# Swapping side chains on a minibinder for a pentapeptide repeat protein

The target was a pentapeptide repeat-containing protein from Bacillota.

Target sequence: MTEQTPEAILGIDVVSHRFKVNEYLKETSRVYREGTPVRKRKPDYIGVNLKGQNLRGQDFRGTLMIAANLKGADARKADFIGADLRDADLSGTDLSGALFLTQSQVNSAKGDKDTKLPERLRRPGHWERQ

Starting binder: LSKRDREDIRFIELNMERIRLAMRAVLKNPKEKAPELIKQAIKELKGVVELSSKYVRKMFKKQFEQLEKEYEEFLKELKPKLKALRAAKNN

The two are predicted to dock like this:
């Protein structure tokens, strides 16, 4: 019959809540970007070479930046909300004042001793294995 | 800690940080729809906390209360900014 155990019921509810948290925050980011000055943003920067570029204030909201090369780039005040930075190379990148950059995003990326992070973020231990 | 507990802790910590970052951003660039979306994200995150183990609920009880207080302060600061935007739009 259709009786669910308390554990099964609680499991379903938690998954629903987790999904909705993610959806509301994605929608918040999308709404936040409405009416920003015209700055074309690409959804896909996978493996793109941005080494040494002036990315100050760049809009990376919701972009795929997997394995992107940002070595030595100036990314001050760039917006990373919802961006996927897995395996992106942040070595020597200046991310001070970067918007919406999270510890989780930083932990998923590569970097080195010369990477500058917003004050609230910590340098991941795995960066020491350069 | 159980596997479920570790997953809940990571999820809660990440999304409390995301919510705070969203509030900070919206104060700098106000958007009419953002407060309600952030409120709903907080409500759903509270659901994750309430459905977690007693250990995880106890761990985040004070932190979540603080987040809710931060949301109320965010609303107080945001409301005059939204009012100004509405006035500018109507002119």
């Amino acid at each position: 019959m259709t009786e669910q155990t308390p554990e099964a019921i609680l499991g379903i509810d938690v998954v629903s809540h987790r999904f909705k948290v993610n959806e509301y925050l994605k929608e918040t980011s999308r709404v936040y970007r409405e009416g920003t000055p015209v700055r074309k943003r690409k959804p896909d920067y996978i493996g793109v070479n941005l080494k040494g570029q002036n990315l100050r204030g760049q809009d990376f909201r919701g972009t795929l930046m997997i394995a992107a090369n940002l070595k030595g780039a100036d990314a001050r005040k760039a917006d990373f909300i919802g961006a996927d930075l897995r395996d992106a190379d942040l070595s020597g990148t200046d991310l001070s004042g970067a918007l919406f950059l999270t510890q989780s995003q930083v932990n998923s990326a590569k970097g080195d001793k010369d990477t500058k992070l917003p004050e609230r973020l910590r340098r991941p231990g795995h960066w020491e294995r350069q | 800690l159980s596997k479920r507990d570790r997953e809940d802790i990571r999820f809660i910590e990440l999304n409390m940080e995301r919510i705070r970052l969203a509030m900070r951003a919206v104060l700098k660039n106000p958007k009419e729809k953002a407060p309600e979306l952030i409120k709903q994200a907080i409500k759903e995150l509270k659901g994750v906390v309430e459905l977690s183990s007693k250990y995880v609920r106890k761990m985040f009880k004070k932190q979540f209360e603080q987040l809710e207080k931060e949301y109320e302060e965010f609303l107080k600061e945001l409301k005059p900014k939204l009012k100004a935007l509405r006035a500018a739009k109507n002119n």

All structures and binding effects described here are model predictions, and experiments might show something different.

## Round 1: E7Q, E17H and Q40F

On the binder's first helix, E7 grazed target R18, while E17 lay against target T102 and hydrogen-bonded to the backbone of target Q103. Q40, on the second helix, rested on target Y24.

Predicted binding was essentially unchanged, so the starting design remained the parent. Q7 had no steady partner, H17 only brushed target T102, and F40 still met target Y24. The lost hydrogen bond may have been worth little.

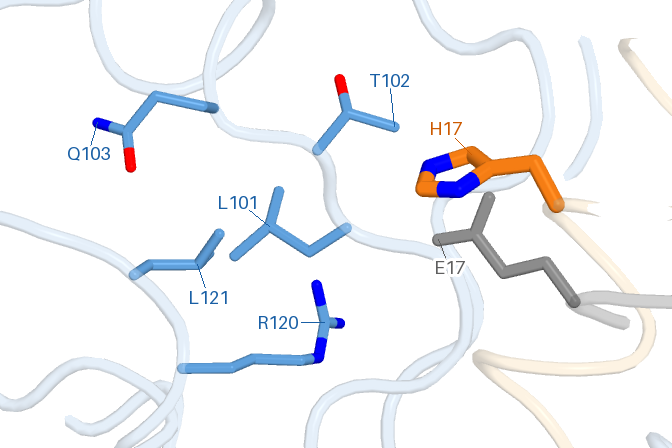
E17H is shown near target T102, Q103 and R120, with the old side chain gray, the new one orange and target residues blue. These views use one predicted model apiece and draw its polar contacts as dashes; the text follows the consensus of the predictions, so the two can differ.

## Round 2: R4E, K28E and E44H

In the first helix, binder R4 skimmed target L10 and V14, and K28 had no lasting contact. In the second, E44 hydrogen-bonded to target H17 and leaned on target K20, V21 and Y24.

This variant scored far above the parent and replaced it. H44 kept the hydrogen bond and also packed against target H17, E4 had no steady partner, and E28 sat near the similarly charged target E119. These contacts do not readily explain the gain, and no single swap can be credited.

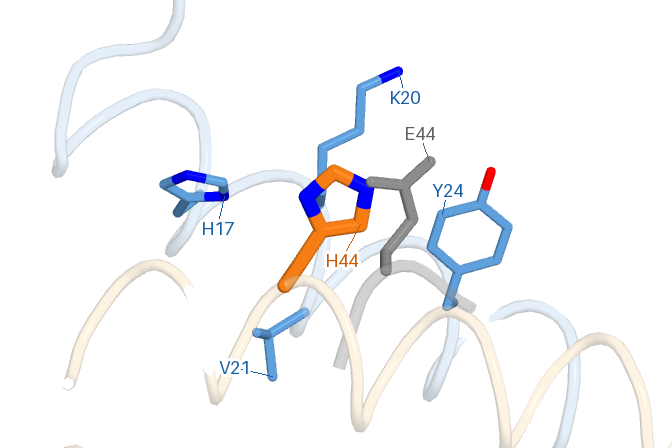
E44H is shown among target H17, K20, V21 and Y24.

## Round 3: A41K

Binder A41, in the second helix, pressed its methyl group against target L25. Lysine was strongly disfavored by the calculation and was discarded. The binder could no longer be placed reliably, probably because a long, charged side chain did not fit this close hydrophobic contact.

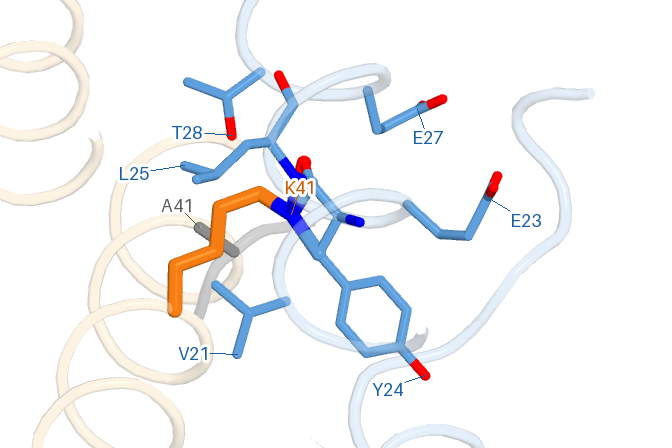
A41K is shown with target Y24, L25 and T28.

## Round 4: A25W

Binder A25, late in the first helix, touched target Y32. With tryptophan, predicted binding was much weaker, and alanine stayed. W25 reached target Y32, L99 and F100, but binder L21 and A22 lost their hold on F100, and binder R24 came off target R120. The large ring apparently made its contacts at its neighbors' expense.

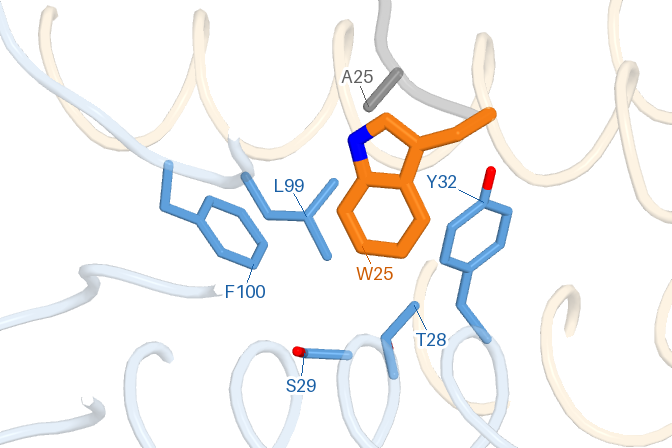
A25W is shown beside target Y32, L99 and F100.

## Round 5: K31L and G47E

K31, in the binder's loop, lay across target V31 and Y32 and hydrogen-bonded to the backbone of target E34. G47, in the second helix, just reached target H17.

The pair scored far below the parent and was dropped. No dependable bound structure emerged, so contacts could not show which swap was responsible.

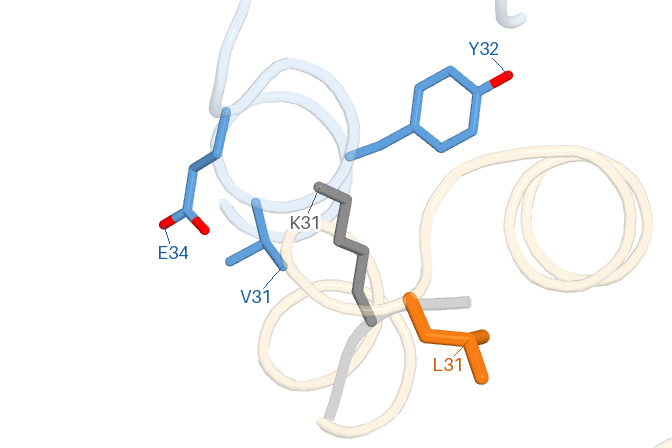
K31L, overlaid on the parent's pose, is shown near target V31, Y32 and E34.

## Round 6: A22K, R24Y and Q40V

In the first helix, binder A22 sat against target F100, and R24 touched target R120 despite their shared positive charge. Binder Q40 rested on target Y24.

Together the swaps were expected to hurt badly, and none was kept. The binding pose became uncertain. Crowding by lysine at position 22 was one plausible cause.

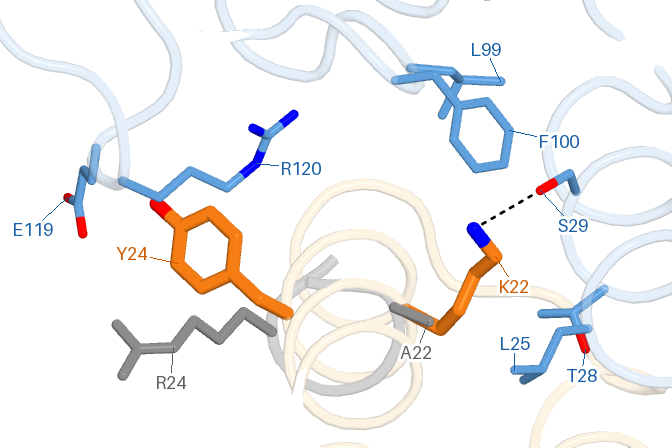
A22K and R24Y are shown with target L25, F100 and R120.

## Round 7: R18Q, A22N and E50A

Binder R18 stretched from the first helix across target L25, I81 and F100. A22 also touched target F100, while E50, in the second helix, had no regular partner.

The calculation strongly disfavored this set, leaving the parent in place. Q18 met target I81 and T102 but no longer L25 or F100, and N22 contacted target T28 and F100. Poorer coverage of the hydrophobic patch, extra bulk at position 22, or both may have been responsible.

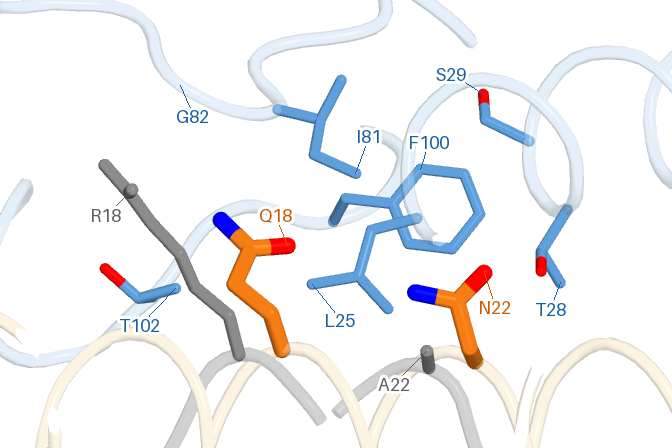
R18Q and A22N are shown among target L25, T28, I81, F100 and T102.

## Round 8: D8N

Binder D8, early in the first helix, formed a salt bridge with target R18. Predicted binding was stronger with asparagine, which joined the parent. N8 hydrogen-bonded to the same arginine. A neutral partner seemed sufficient, although the contacts do not explain why it was preferred.

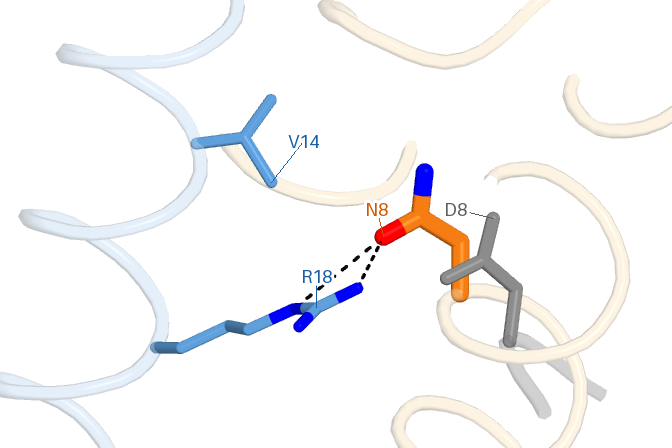
D8N is shown next to target V14 and R18.

## Round 9: R24Y and H44Q

Binder R24 lay against the positively charged target R120. H44 hydrogen-bonded to target H17 and touched target K20 and Y24.

These swaps were expected to help, and both were carried forward. Binder Y24 packed against target R120 without the charge repulsion, while Q44 kept the hydrogen bond and added contact with target V21. Either could account for the gain.

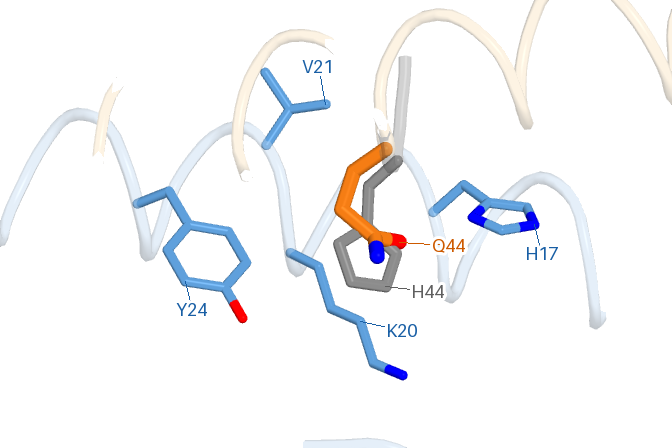
H44Q is shown with target H17, K20, V21 and Y24.

## Round 10: Q40S

Binder Q40 leaned on the ring of target Y24. Serine scored about level with the parent and was not adopted. It still reached the ring, suggesting that this contact did not need a long side chain.

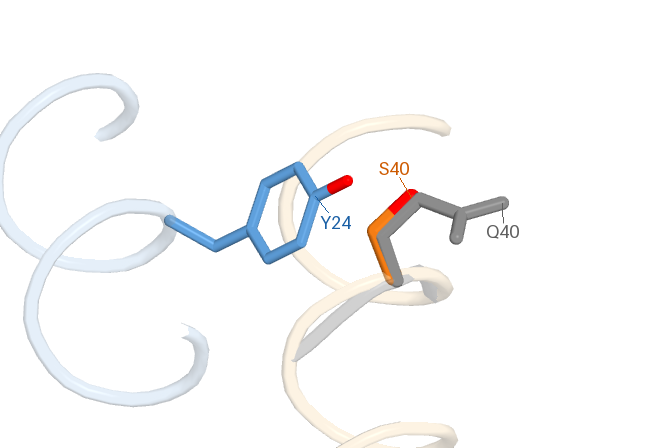
Q40S is shown beside target Y24.

## Round 11: Q44E

Binder Q44 hydrogen-bonded to target H17 and lay along target K20, V21 and Y24. Restoring the original glutamate made little predicted difference, and Q44 stayed. E44 made the same contacts, so charge seemed unimportant here. This hinted that the gain in round 2 owed more to R4E or K28E.

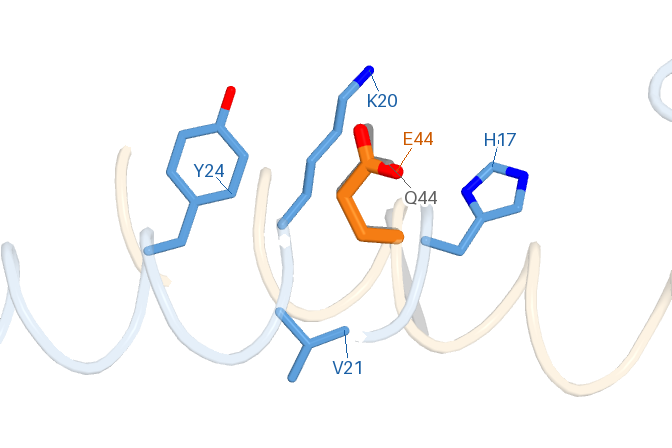
Q44E is shown among target H17, K20, V21 and Y24.

## Round 12: N15L, R18F and A41V

Binder N15, in the first helix, touched target V21. Binder R18 covered target L25, I81 and F100, and A41 also abutted target L25.

Predicted binding was far weaker, and the set was rejected. No reliable pose was found. Valine may have crowded position 41, as suspected for lysine, but any of the swaps could have contributed.

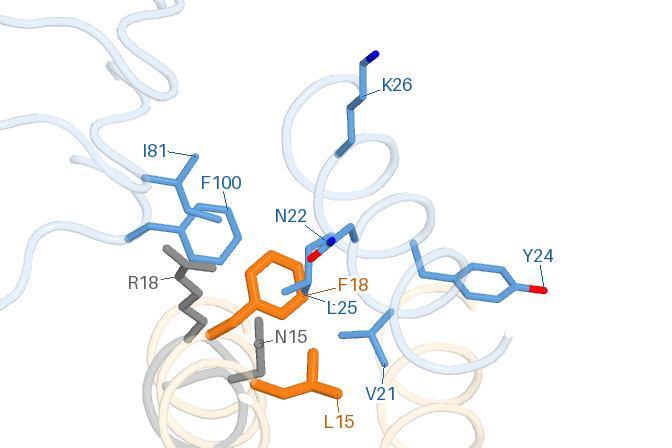
R18F and N15L, overlaid on the parent's pose, are shown near target V21, L25, I81 and F100.

## Round 13: K31L, Q40M and Q44S

Binder K31 contacted target V31, Y32 and the E34 backbone, close to the like-charged target K77. Q40 and Q44 both touched target Y24, and Q44 also engaged target H17, K20 and V21.

The calculation had no clear preference, so the parent stood. L31 and M40 preserved the packing, and S44 retained target K20 and V21. The hydrogen bonds to target E34 and H17 disappeared, while binder E28 gained one to the backbone of target G97. Tolerance of K31L here made G47E the likelier cause of the drop in round 5.

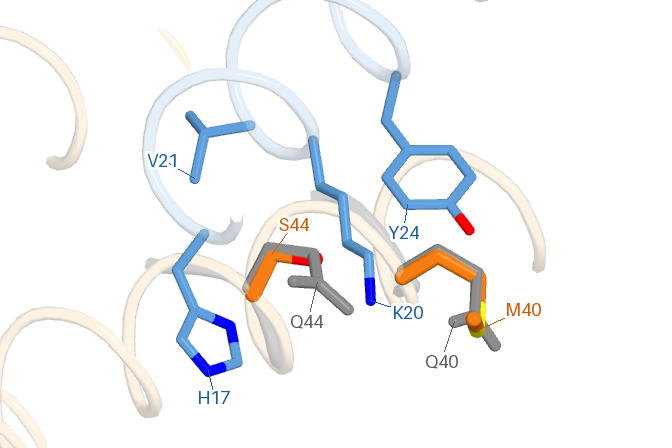
Q44S and Q40M are shown with target H17, K20, V21 and Y24.

## Round 14: R18G

Binder R18 spanned target L25, I81 and F100. Glycine scored far below the parent and was discarded. G18 made only faint contact with target F100. Arginine's long side chain had probably served as a cover for this hydrophobic patch, and glycine may also have destabilized the helix.

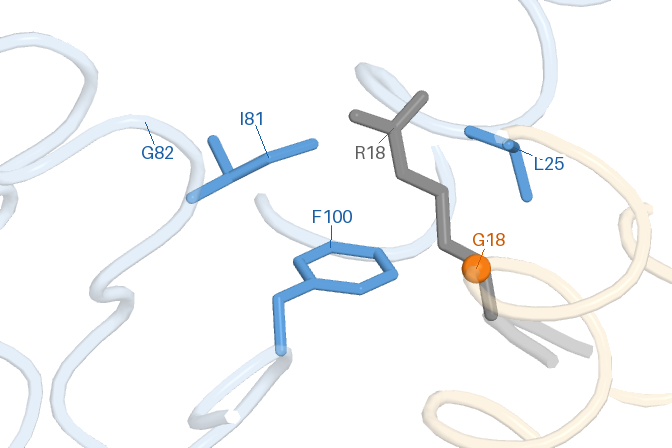
R18G is shown near target L25, I81, G82 and F100.

## Round 15: E7D, A22Q and V48I

Binder E7 grazed target R18, A22 sat on target F100, and V48, in the second helix, lay against target H17 and R18.

The combination was expected to hurt greatly and was set aside. D7 gained a backbone hydrogen bond with target R18, and I48 kept valine's partners. Q22 touched target L25, T28 and F100 and hydrogen-bonded to the L25 backbone. Every larger residue tried at position 22 accompanied a steep drop, suggesting limited room, though none was tested alone.

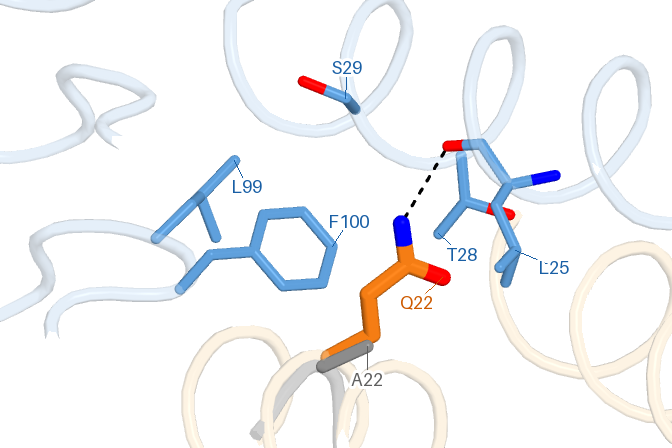
A22Q is shown among target L25, T28 and F100.

## Round 16: L21A

Binder L21, in the first helix, nestled against target F100. Predicted binding was weaker with alanine, so leucine was retained. A21 still touched the ring but presumably buried less of it.

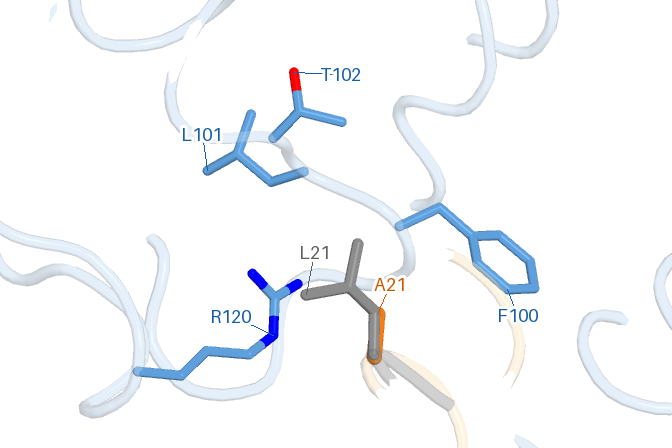
L21A is shown with target F100, T102 and R120.

## Round 17: Q40R

Binder Q40 rested on target Y24. Arginine was expected neither to help nor to hurt and was not kept. R40 met the same ring, though binder L37 lost contact with it. The position seemed indifferent to both size and charge.

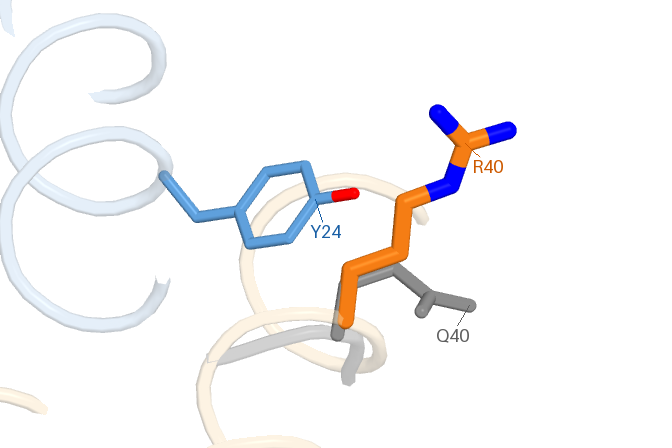
Q40R is shown next to target Y24.

## Round 18: E17D

In this parent, binder E17 only brushed target T102. Aspartate scored about the same, and the parent was unchanged. The shorter D17 had no steady contact, which suggested that the original one contributed little.

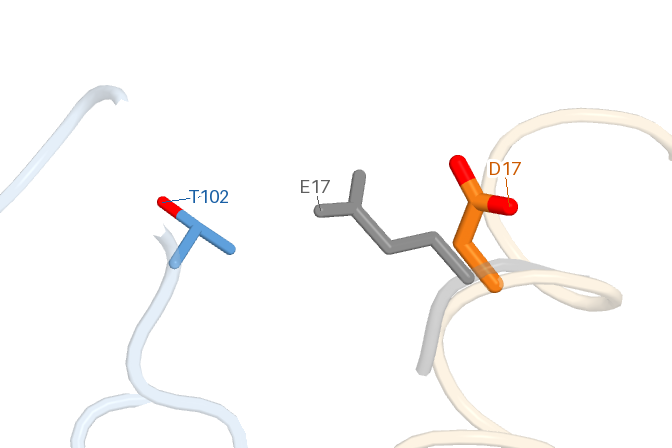
E17D is shown beside target T102.

## The resulting design: R4E, D8N, R24Y, K28E and E44Q

The best design was the parent established in round 9. Its predicted binding was far stronger than the starting binder's, and its interface was modelled with confidence.

Final binder: LSKEDRENIRFIELNMERIRLAMYAVLENPKEKAPELIKQAIKQLKGVVELSSKYVRKMFKKQFEQLEKEYEEFLKELKPKLKALRAAKNN

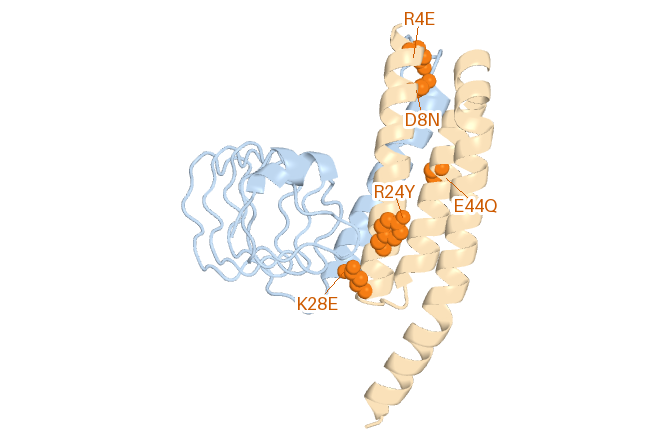
The whole final complex is shown with the target pale blue, the binder pale orange and the side chains that differ from the start as orange spheres.

## What this target wants from a binder

The predictions favor close coverage of the hydrophobic patch formed by target L25, I81 and F100. That means a long side chain such as arginine at binder position 18 and a substantial hydrophobic one such as leucine at 21. They favor alanine at binder positions 25 and 41, and probably at 22, where the helices seem to approach the target closely. Binder F11, L37, I38, L45 and L51 also packed against the target but were never varied.

Toward the edges, the calculation prefers neutral asparagine to aspartate at binder position 8. It also favors E4, E28 and Y24 on the binder, though each arrived with other swaps. Binder positions 17, 40 and 44 accepted several side chains with little predicted effect.

The changes to avoid are trimming binder positions 18 or 21, adding bulk at 22, 25 or 41, and possibly placing glutamate at 47. On this surface, a larger side chain that reached more target residues could still come with much weaker predicted binding.